Minibinder designs against ribosomal protein uS9

The target was small ribosomal subunit protein uS9: MERIHATGRRKKSIARLFISKGKSEININSKSFEEYFPTAVSQFKLLQPLNLTNNLDQYSININVVGGGVNGQVEAIRLALAKALCVLNEENRKILKPDGLLTRDSRNVERKKYGRKKARKKFQFSKR

Starting binder: SKESKIRLQQFKIDMKIAQLIRFIKKLEYEAEDDEEREKLIKRIEETIEQLERLIKRLEELLQ

Computed backbone of the complex, before any changes:
Amino acid sequence: MERIHATGRRKKSIARLFISKGKSEININSKSFEEYFPTAVSQFKLLQPLNLTNNLDQYSININVVGGGVNGQVEAIRLALAKALCVLNEENRKILKPDGLLTRDSRNVERKKYGRKKARKKFQFSKR
Amino acid sequence: SKESKIRLQQFKIDMKIAQLIRFIKKLEYEAEDDEEREKLIKRIEETIEQLERLIKRLEELLQ
């Protein structure tokens, strides 16, 4: 079975991960998962897509992550993992989407362009 | 370390049990039609199967 590759971005963090069949381990930047993320909060967030899709301990998962802090890295990895699980089985999308696990990083919503509220300021409408 | 691996495996089991409880609650309180109920029952069965495998791996780590 070929490796499945996915990426995820969250804030300044960029994660690339590879899923394949084999020894069921998670390695992050050449370290074991529990060594790289030792806290329960980080572990819960990262494992969430695997738990929801019943894929815990099913795959060999290798992750390269750069940039950002712990929360950003965990969220980038979680997004990449959710994407990869959808590639493995499209039915996983129905499981992962409602929990917001396929949500991309937030973008800067132009609040400064709020002053261009032309449709809102002129809310004269006609139902035809 | 082996201790860290064991702790992580126990955590996975705890997460799976919590998921099973959530699916049972969804089946009781949120399922709206027979199709949704049938899908939840299947998910519960799959969840139990994965839980059994996680427990077996914990037993292997404890050896």

All structures and binding effects here, however plausible, were computed rather than measured.

Design 1. The change p.Thr47Gly removed a helix 2 side chain that hydrogen-bonded to target Asn54. The design ranked higher and became the current lead. Gly47 only grazed Asn54, while binder Lys12 gained hydrogen bonds to target Ser24 and the Leu56 backbone. The extra room may have let the binder settle against this loop.

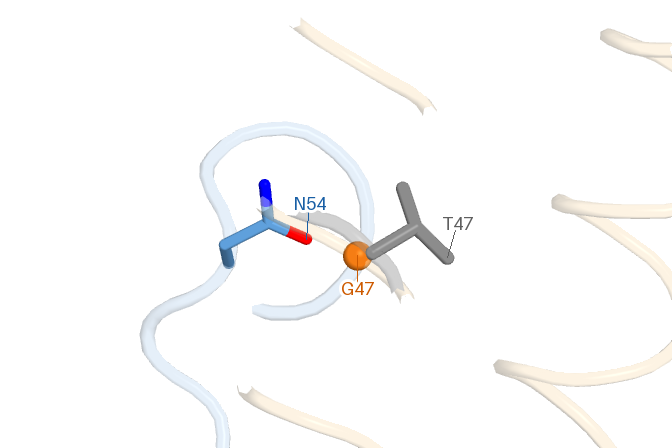
p.Thr47Gly near target Asn54, with the old binder laid onto the new pose (old side chain gray, new orange, target residues blue). In every panel, a dashed line is a polar contact in that particular model; some don't hold up in repeat predictions, and the text doesn't count them.

Design 2. Helix 1 received p.Ser4Arg and p.Phe11Leu. Ser4 had scarcely reached target Glu34, and Phe11 had packed against target Ala40, Gln43, Phe44 and Leu47. The pair was predicted to strengthen binding and was carried forward. Arg4 packed on Glu34, a suitable charge partner, and Leu11 kept only Gln43. Binder Leu8 gained target Gln43, and Lys12 gained Leu47 while losing its recent hydrogen bonds. Neither change was tested alone.

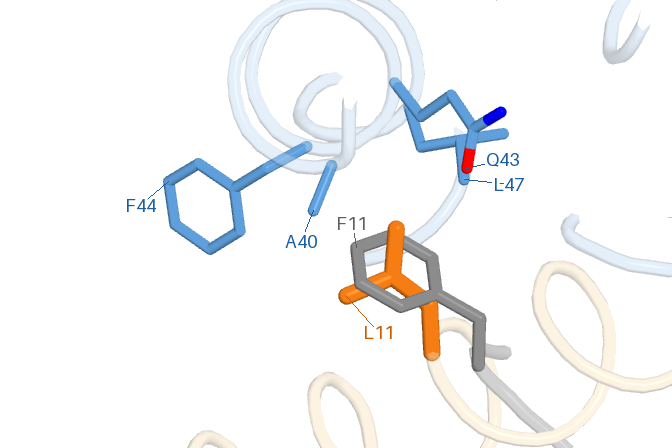
p.Phe11Leu with target Ala40, Gln43, Phe44 and Leu47.

Design 3. In p.Lys25Arg, a helix 1 residue with no stable target contact was replaced. The ranking hardly moved, and the current lead stayed. Arg25 also made no stable contact, so this swap of positive charges probably mattered little.

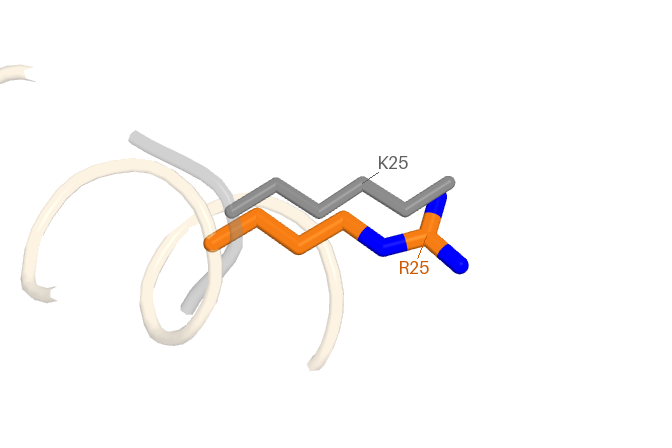
p.Lys25Arg, with no target residue close enough to draw.

Design 4. This combined p.Lys12Arg and p.Arg43Lys. Lys12 had lain against target Leu47 and Leu56, while Arg43, on helix 2, had hydrogen-bonded to the target Leu52 backbone and packed on Ile95. The design ranked far lower. No reliable pose emerged. Both charges were preserved, so side-chain shape or hydrogen bonding may have mattered at either site.

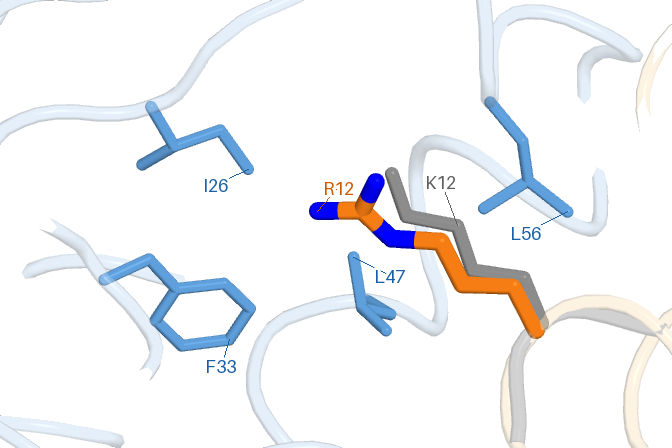
p.Lys12Arg laid onto the earlier pose, with target Ile26, Phe33, Leu47 and Leu56.

Design 5. The change p.Leu8Phe enlarged a helix 1 residue nestled against target Phe33, Glu34 and Gln43. It was expected to hurt binding greatly. Phe8 retained only Phe33, binder Lys12 lost target Leu47, and binder Arg43 lost its bond to Leu52. The rigid ring probably fitted this site poorly.

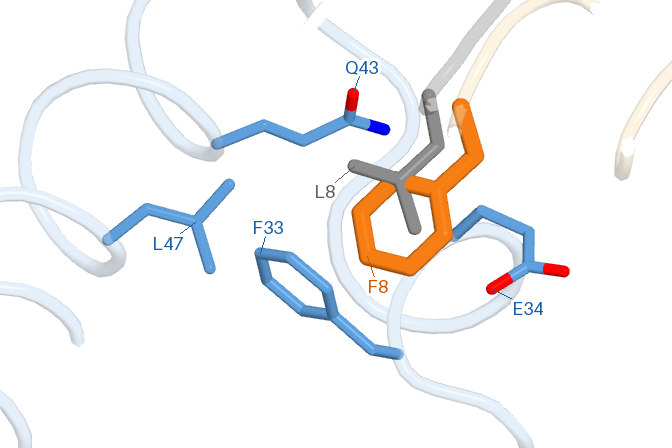
p.Leu8Phe with target Phe33, Glu34, Gln43 and Leu47.

Design 6. The changes were p.Arg4Glu and p.Arg53Lys. Arg4 had rested on target Glu34, and Arg53, on helix 2, had formed a salt bridge with target Asp57. Predicted binding was about the same, and neither was kept. Glu4 still packed on Glu34 despite the like charge. Lys53 lost the bridge, but binder Lys12 formed one with Asp57, perhaps compensating.

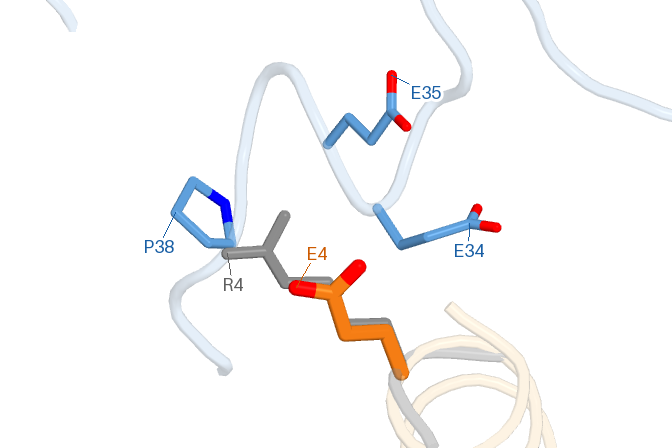
p.Arg4Glu with target Glu34, Glu35 and Pro38.

Design 7. With p.Leu54Phe, a ring replaced the helix 2 leucine that packed on target Leu56. A large weakening of binding was predicted. Phe54 touched target Leu56 and Asp57, but binder Lys12 lost target Leu47 and Leu56, and binder Arg43 lost its bond to Leu52. The added bulk may have displaced neighbouring contacts.

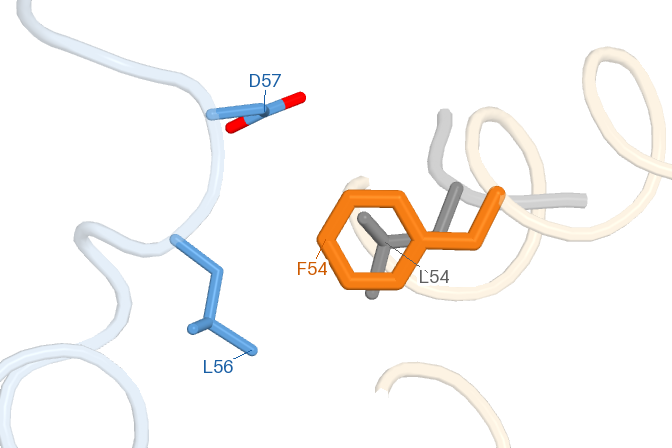
p.Leu54Phe with target Leu56 and Asp57.

Design 8. Here p.Leu8Asn accompanied p.Gln50Ser. Leu8 had contacted target Phe33, Glu34 and Gln43. Gln50, on helix 2, had packed along target Asn54, Leu56 and Asp57, hydrogen-bonding to Asp57 and the Asn54 backbone. The design ranked much lower. Asn8 lost Gln43, and Ser50 merely packed on Asn54. Either a polar group beside Phe33 or shorter reach along the loop could have been responsible.

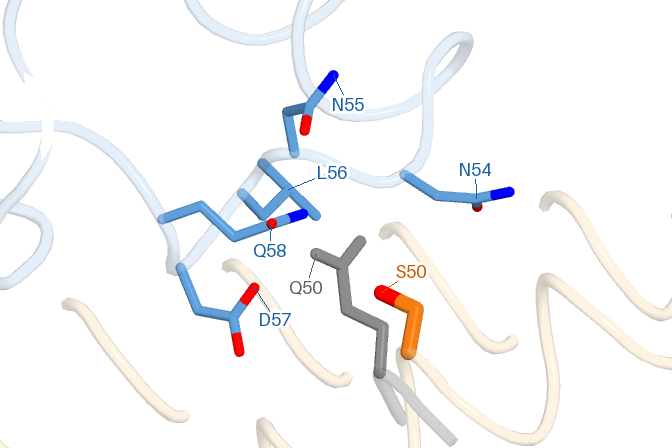
p.Gln50Ser with target Asn54 to Gln58.

Design 9. The change p.Arg53Trp removed the arginine that paired with target Asp57. It was expected neither to help nor to hurt, and was dropped. Trp53 only brushed Asp57 and Gln58, while binder Gln9 and Lys12 picked up Asp57. The salt bridge from position 53 appeared replaceable.

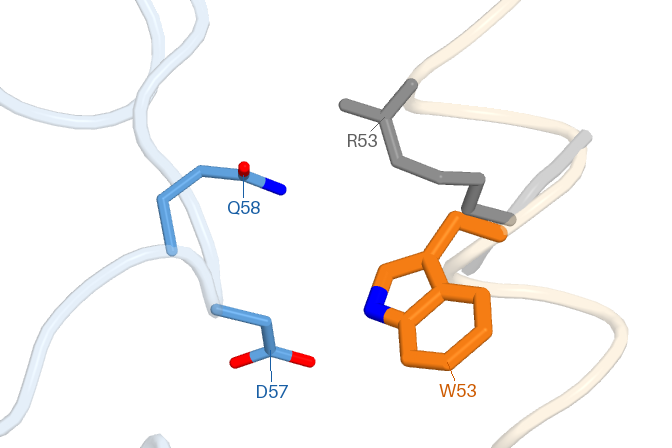
p.Arg53Trp with target Asp57 and Gln58.

Design 10. The binder's N-terminal end received p.Ser1His and p.Arg4Ile. Ser1 had made only glancing contact with target Glu35, and Arg4 had packed on Glu34. The ranking fell steeply. The complex could not be placed with confidence, leaving no contacts to explain why. Isoleucine might suit this acidic patch poorly, but its effect was not isolated.

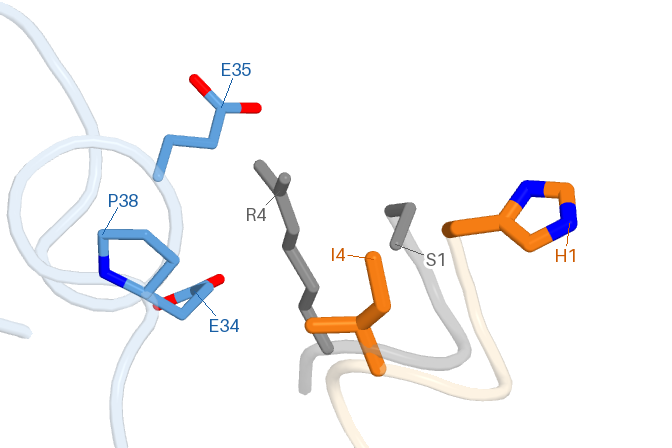
p.Ser1His and p.Arg4Ile laid onto the earlier pose, with target Glu34, Glu35 and Pro38.

Design 11. This paired p.Arg43Trp with p.Gln50Ser. Arg43 had contacted target Leu52 and Ile95, and Gln50 target Asn54, Leu56 and Asp57. The design ranked level with the current lead, which stayed. Trp43 packed on target Leu52 and Asn54, and Ser50 hydrogen-bonded to Asp57. Serine's acceptance here cast suspicion on Asn8 in design 8, although tryptophan may have offset a loss.

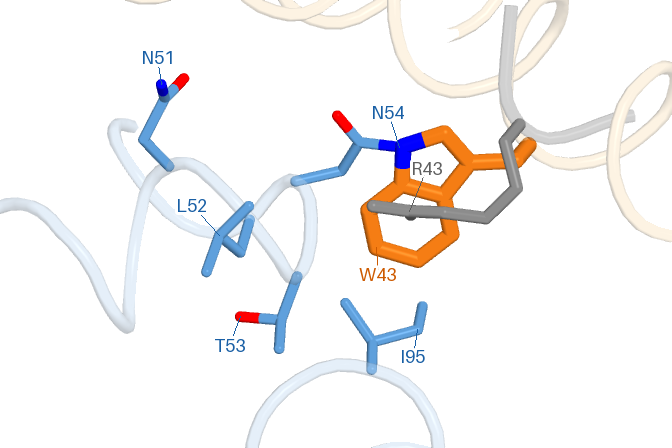
p.Arg43Trp with target Asn51 to Asn54 and Ile95.

Design 12. In p.Glu46Asp, a helix 2 residue at the fringe of target Asn54 was shortened. No appreciable effect on binding was predicted, and the change was dropped. Asp46 kept the same charge and the same marginal contact.

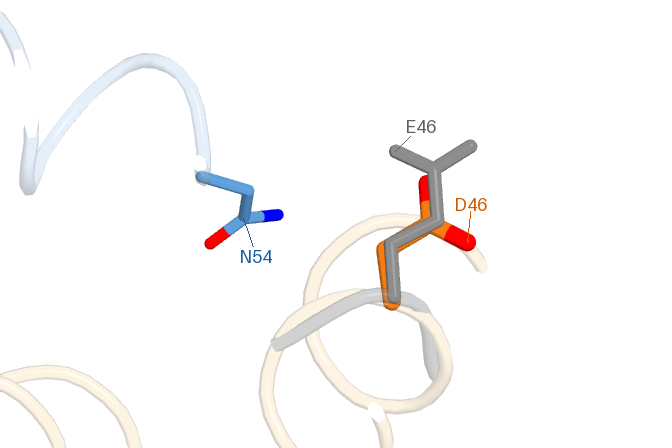
p.Glu46Asp with target Asn54.

Design 13. Helix 2 received p.Gly47Tyr and p.Leu54Arg. Gly47 had hardly touched target Asn54, and Leu54 had packed on target Leu56. Together they were expected to hurt binding. Tyr47 hydrogen-bonded to the target Asn51 and Leu52 backbones, and Arg54 formed a salt bridge with Asp57. However, the pose shifted, and binder Arg4, Leu8 and Lys12 lost target Glu34, Gln43 and Leu47, respectively. Either larger side chain could have unseated helix 1.

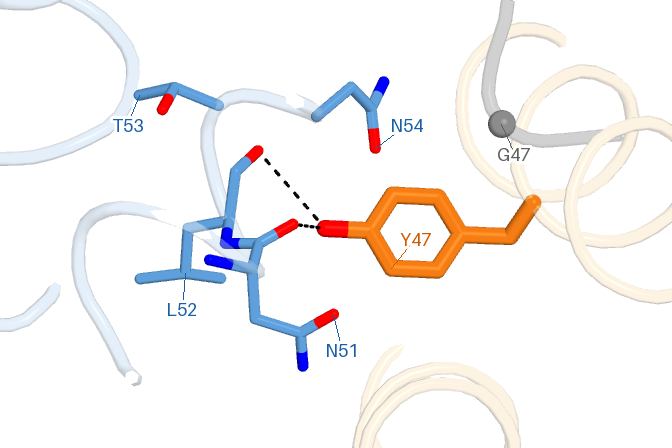
p.Gly47Tyr with target Asn51 to Asn54.

Design 14. The change p.Lys26Met removed a positive charge from a helix 1 position without lasting target contacts. The design ranked higher and became the current lead. Met26 made no lasting contact either, but binder Phe23 now packed on target Leu52 and Ile95, and binder Lys39 formed a salt bridge with Glu91. Binder Gln19 and Arg43 lost hydrogen bonds to the target Asn51 and Leu52 backbones. The benefit was presumably indirect, perhaps through less repulsion from this basic target.

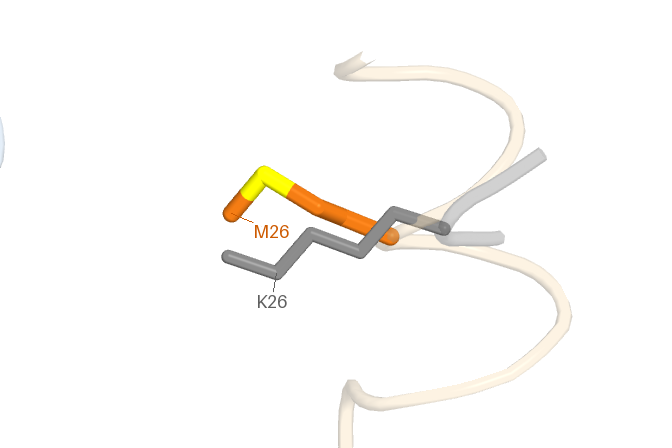
p.Lys26Met, with no target residue close enough to draw.

Design 15. With p.Gln50Val, a short, branched side chain replaced the glutamine spanning target Asn54, Leu56 and Asp57. This was predicted to weaken binding. Val50 packed only on Asn54, and binder Phe23 lost target Leu52 and Ile95. Unlike glutamine or serine, valine had no side-chain hydrogen bond to offer the loop, a likely drawback.

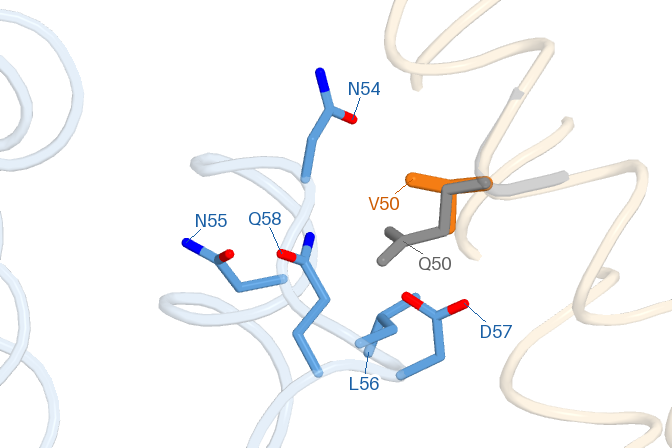
p.Gln50Val with target Asn54 to Gln58.

Design 16. The change p.Phe23Ile removed the helix 1 ring lying on target Leu52 and Ile95. The ranking was essentially unchanged, so phenylalanine stayed. Ile23 had no consistent contact and the binder's Lys39 salt bridge disappeared, but binder Met26 and Glu30 packed on target Tyr114, possibly balancing the losses.

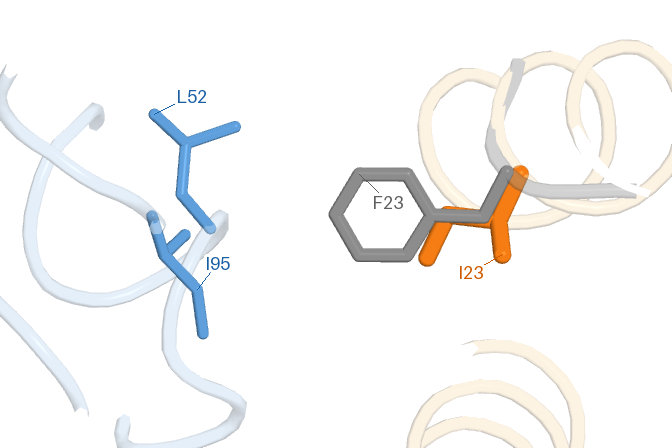
p.Phe23Ile with target Leu52 and Ile95.

Design 17. The change p.Leu8Phe was made on the lead carrying Met26, where Leu8 still contacted target Phe33, Glu34 and Gln43. The design ranked far lower. Phe8 kept those partners and added target Leu47, while binder Lys12 lost Leu56. As in design 5, the ring seemed to disturb the packing of Lys12.

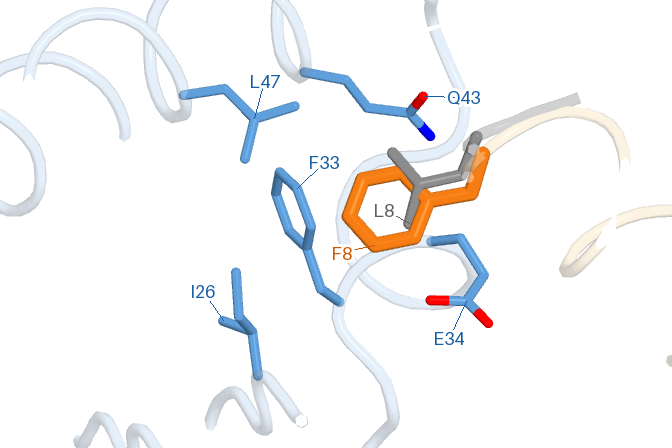
p.Leu8Phe with target Ile26, Phe33, Glu34, Gln43 and Leu47.

Design 14 was the best overall, carrying p.Ser4Arg, p.Phe11Leu, p.Lys26Met and p.Thr47Gly. It ranked far higher than the starting binder and had a confidently predicted interface.

Final binder: SKERKIRLQQLKIDMKIAQLIRFIKMLEYEAEDDEEREKLIKRIEEGIEQLERLIKRLEELLQ

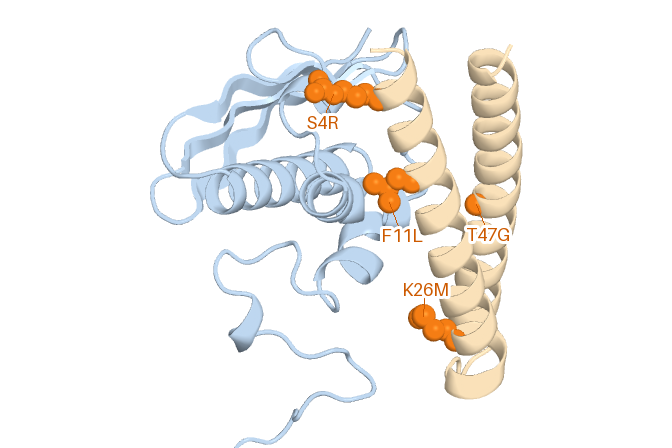
The final complex, with the target pale blue, the binder pale orange and side chains differing from the start as orange spheres.

The predictions favored moderately sized side chains against the target's hydrophobic residues: binder Leu8 at Phe33, and binder Lys12 and Leu54 at Leu56. Binder Met15 covered target Phe44, Leu47 and Asn51, and binder Lys16 hydrogen-bonded to Asn51 and Asn54, though neither was varied. Along the target loop from Asn54 to Asp57, the models preferred glycine at binder position 47 and a hydrogen-bonding residue such as glutamine at 50. They also favored methionine over lysine at 26, and Arg4 with Leu11 as a pair. Binder positions 23, 25, 46 and 53 tolerated the changes tried.

The predictions argued against phenylalanine at binder position 8 or 54 and valine at 50. They also disfavored Arg12 with Lys43, His1 with Ile4, Asn8 with Ser50, and Tyr47 with Arg54. Extra contacts from a larger side chain did not improve predicted binding when they came at the cost of Lys12's packing.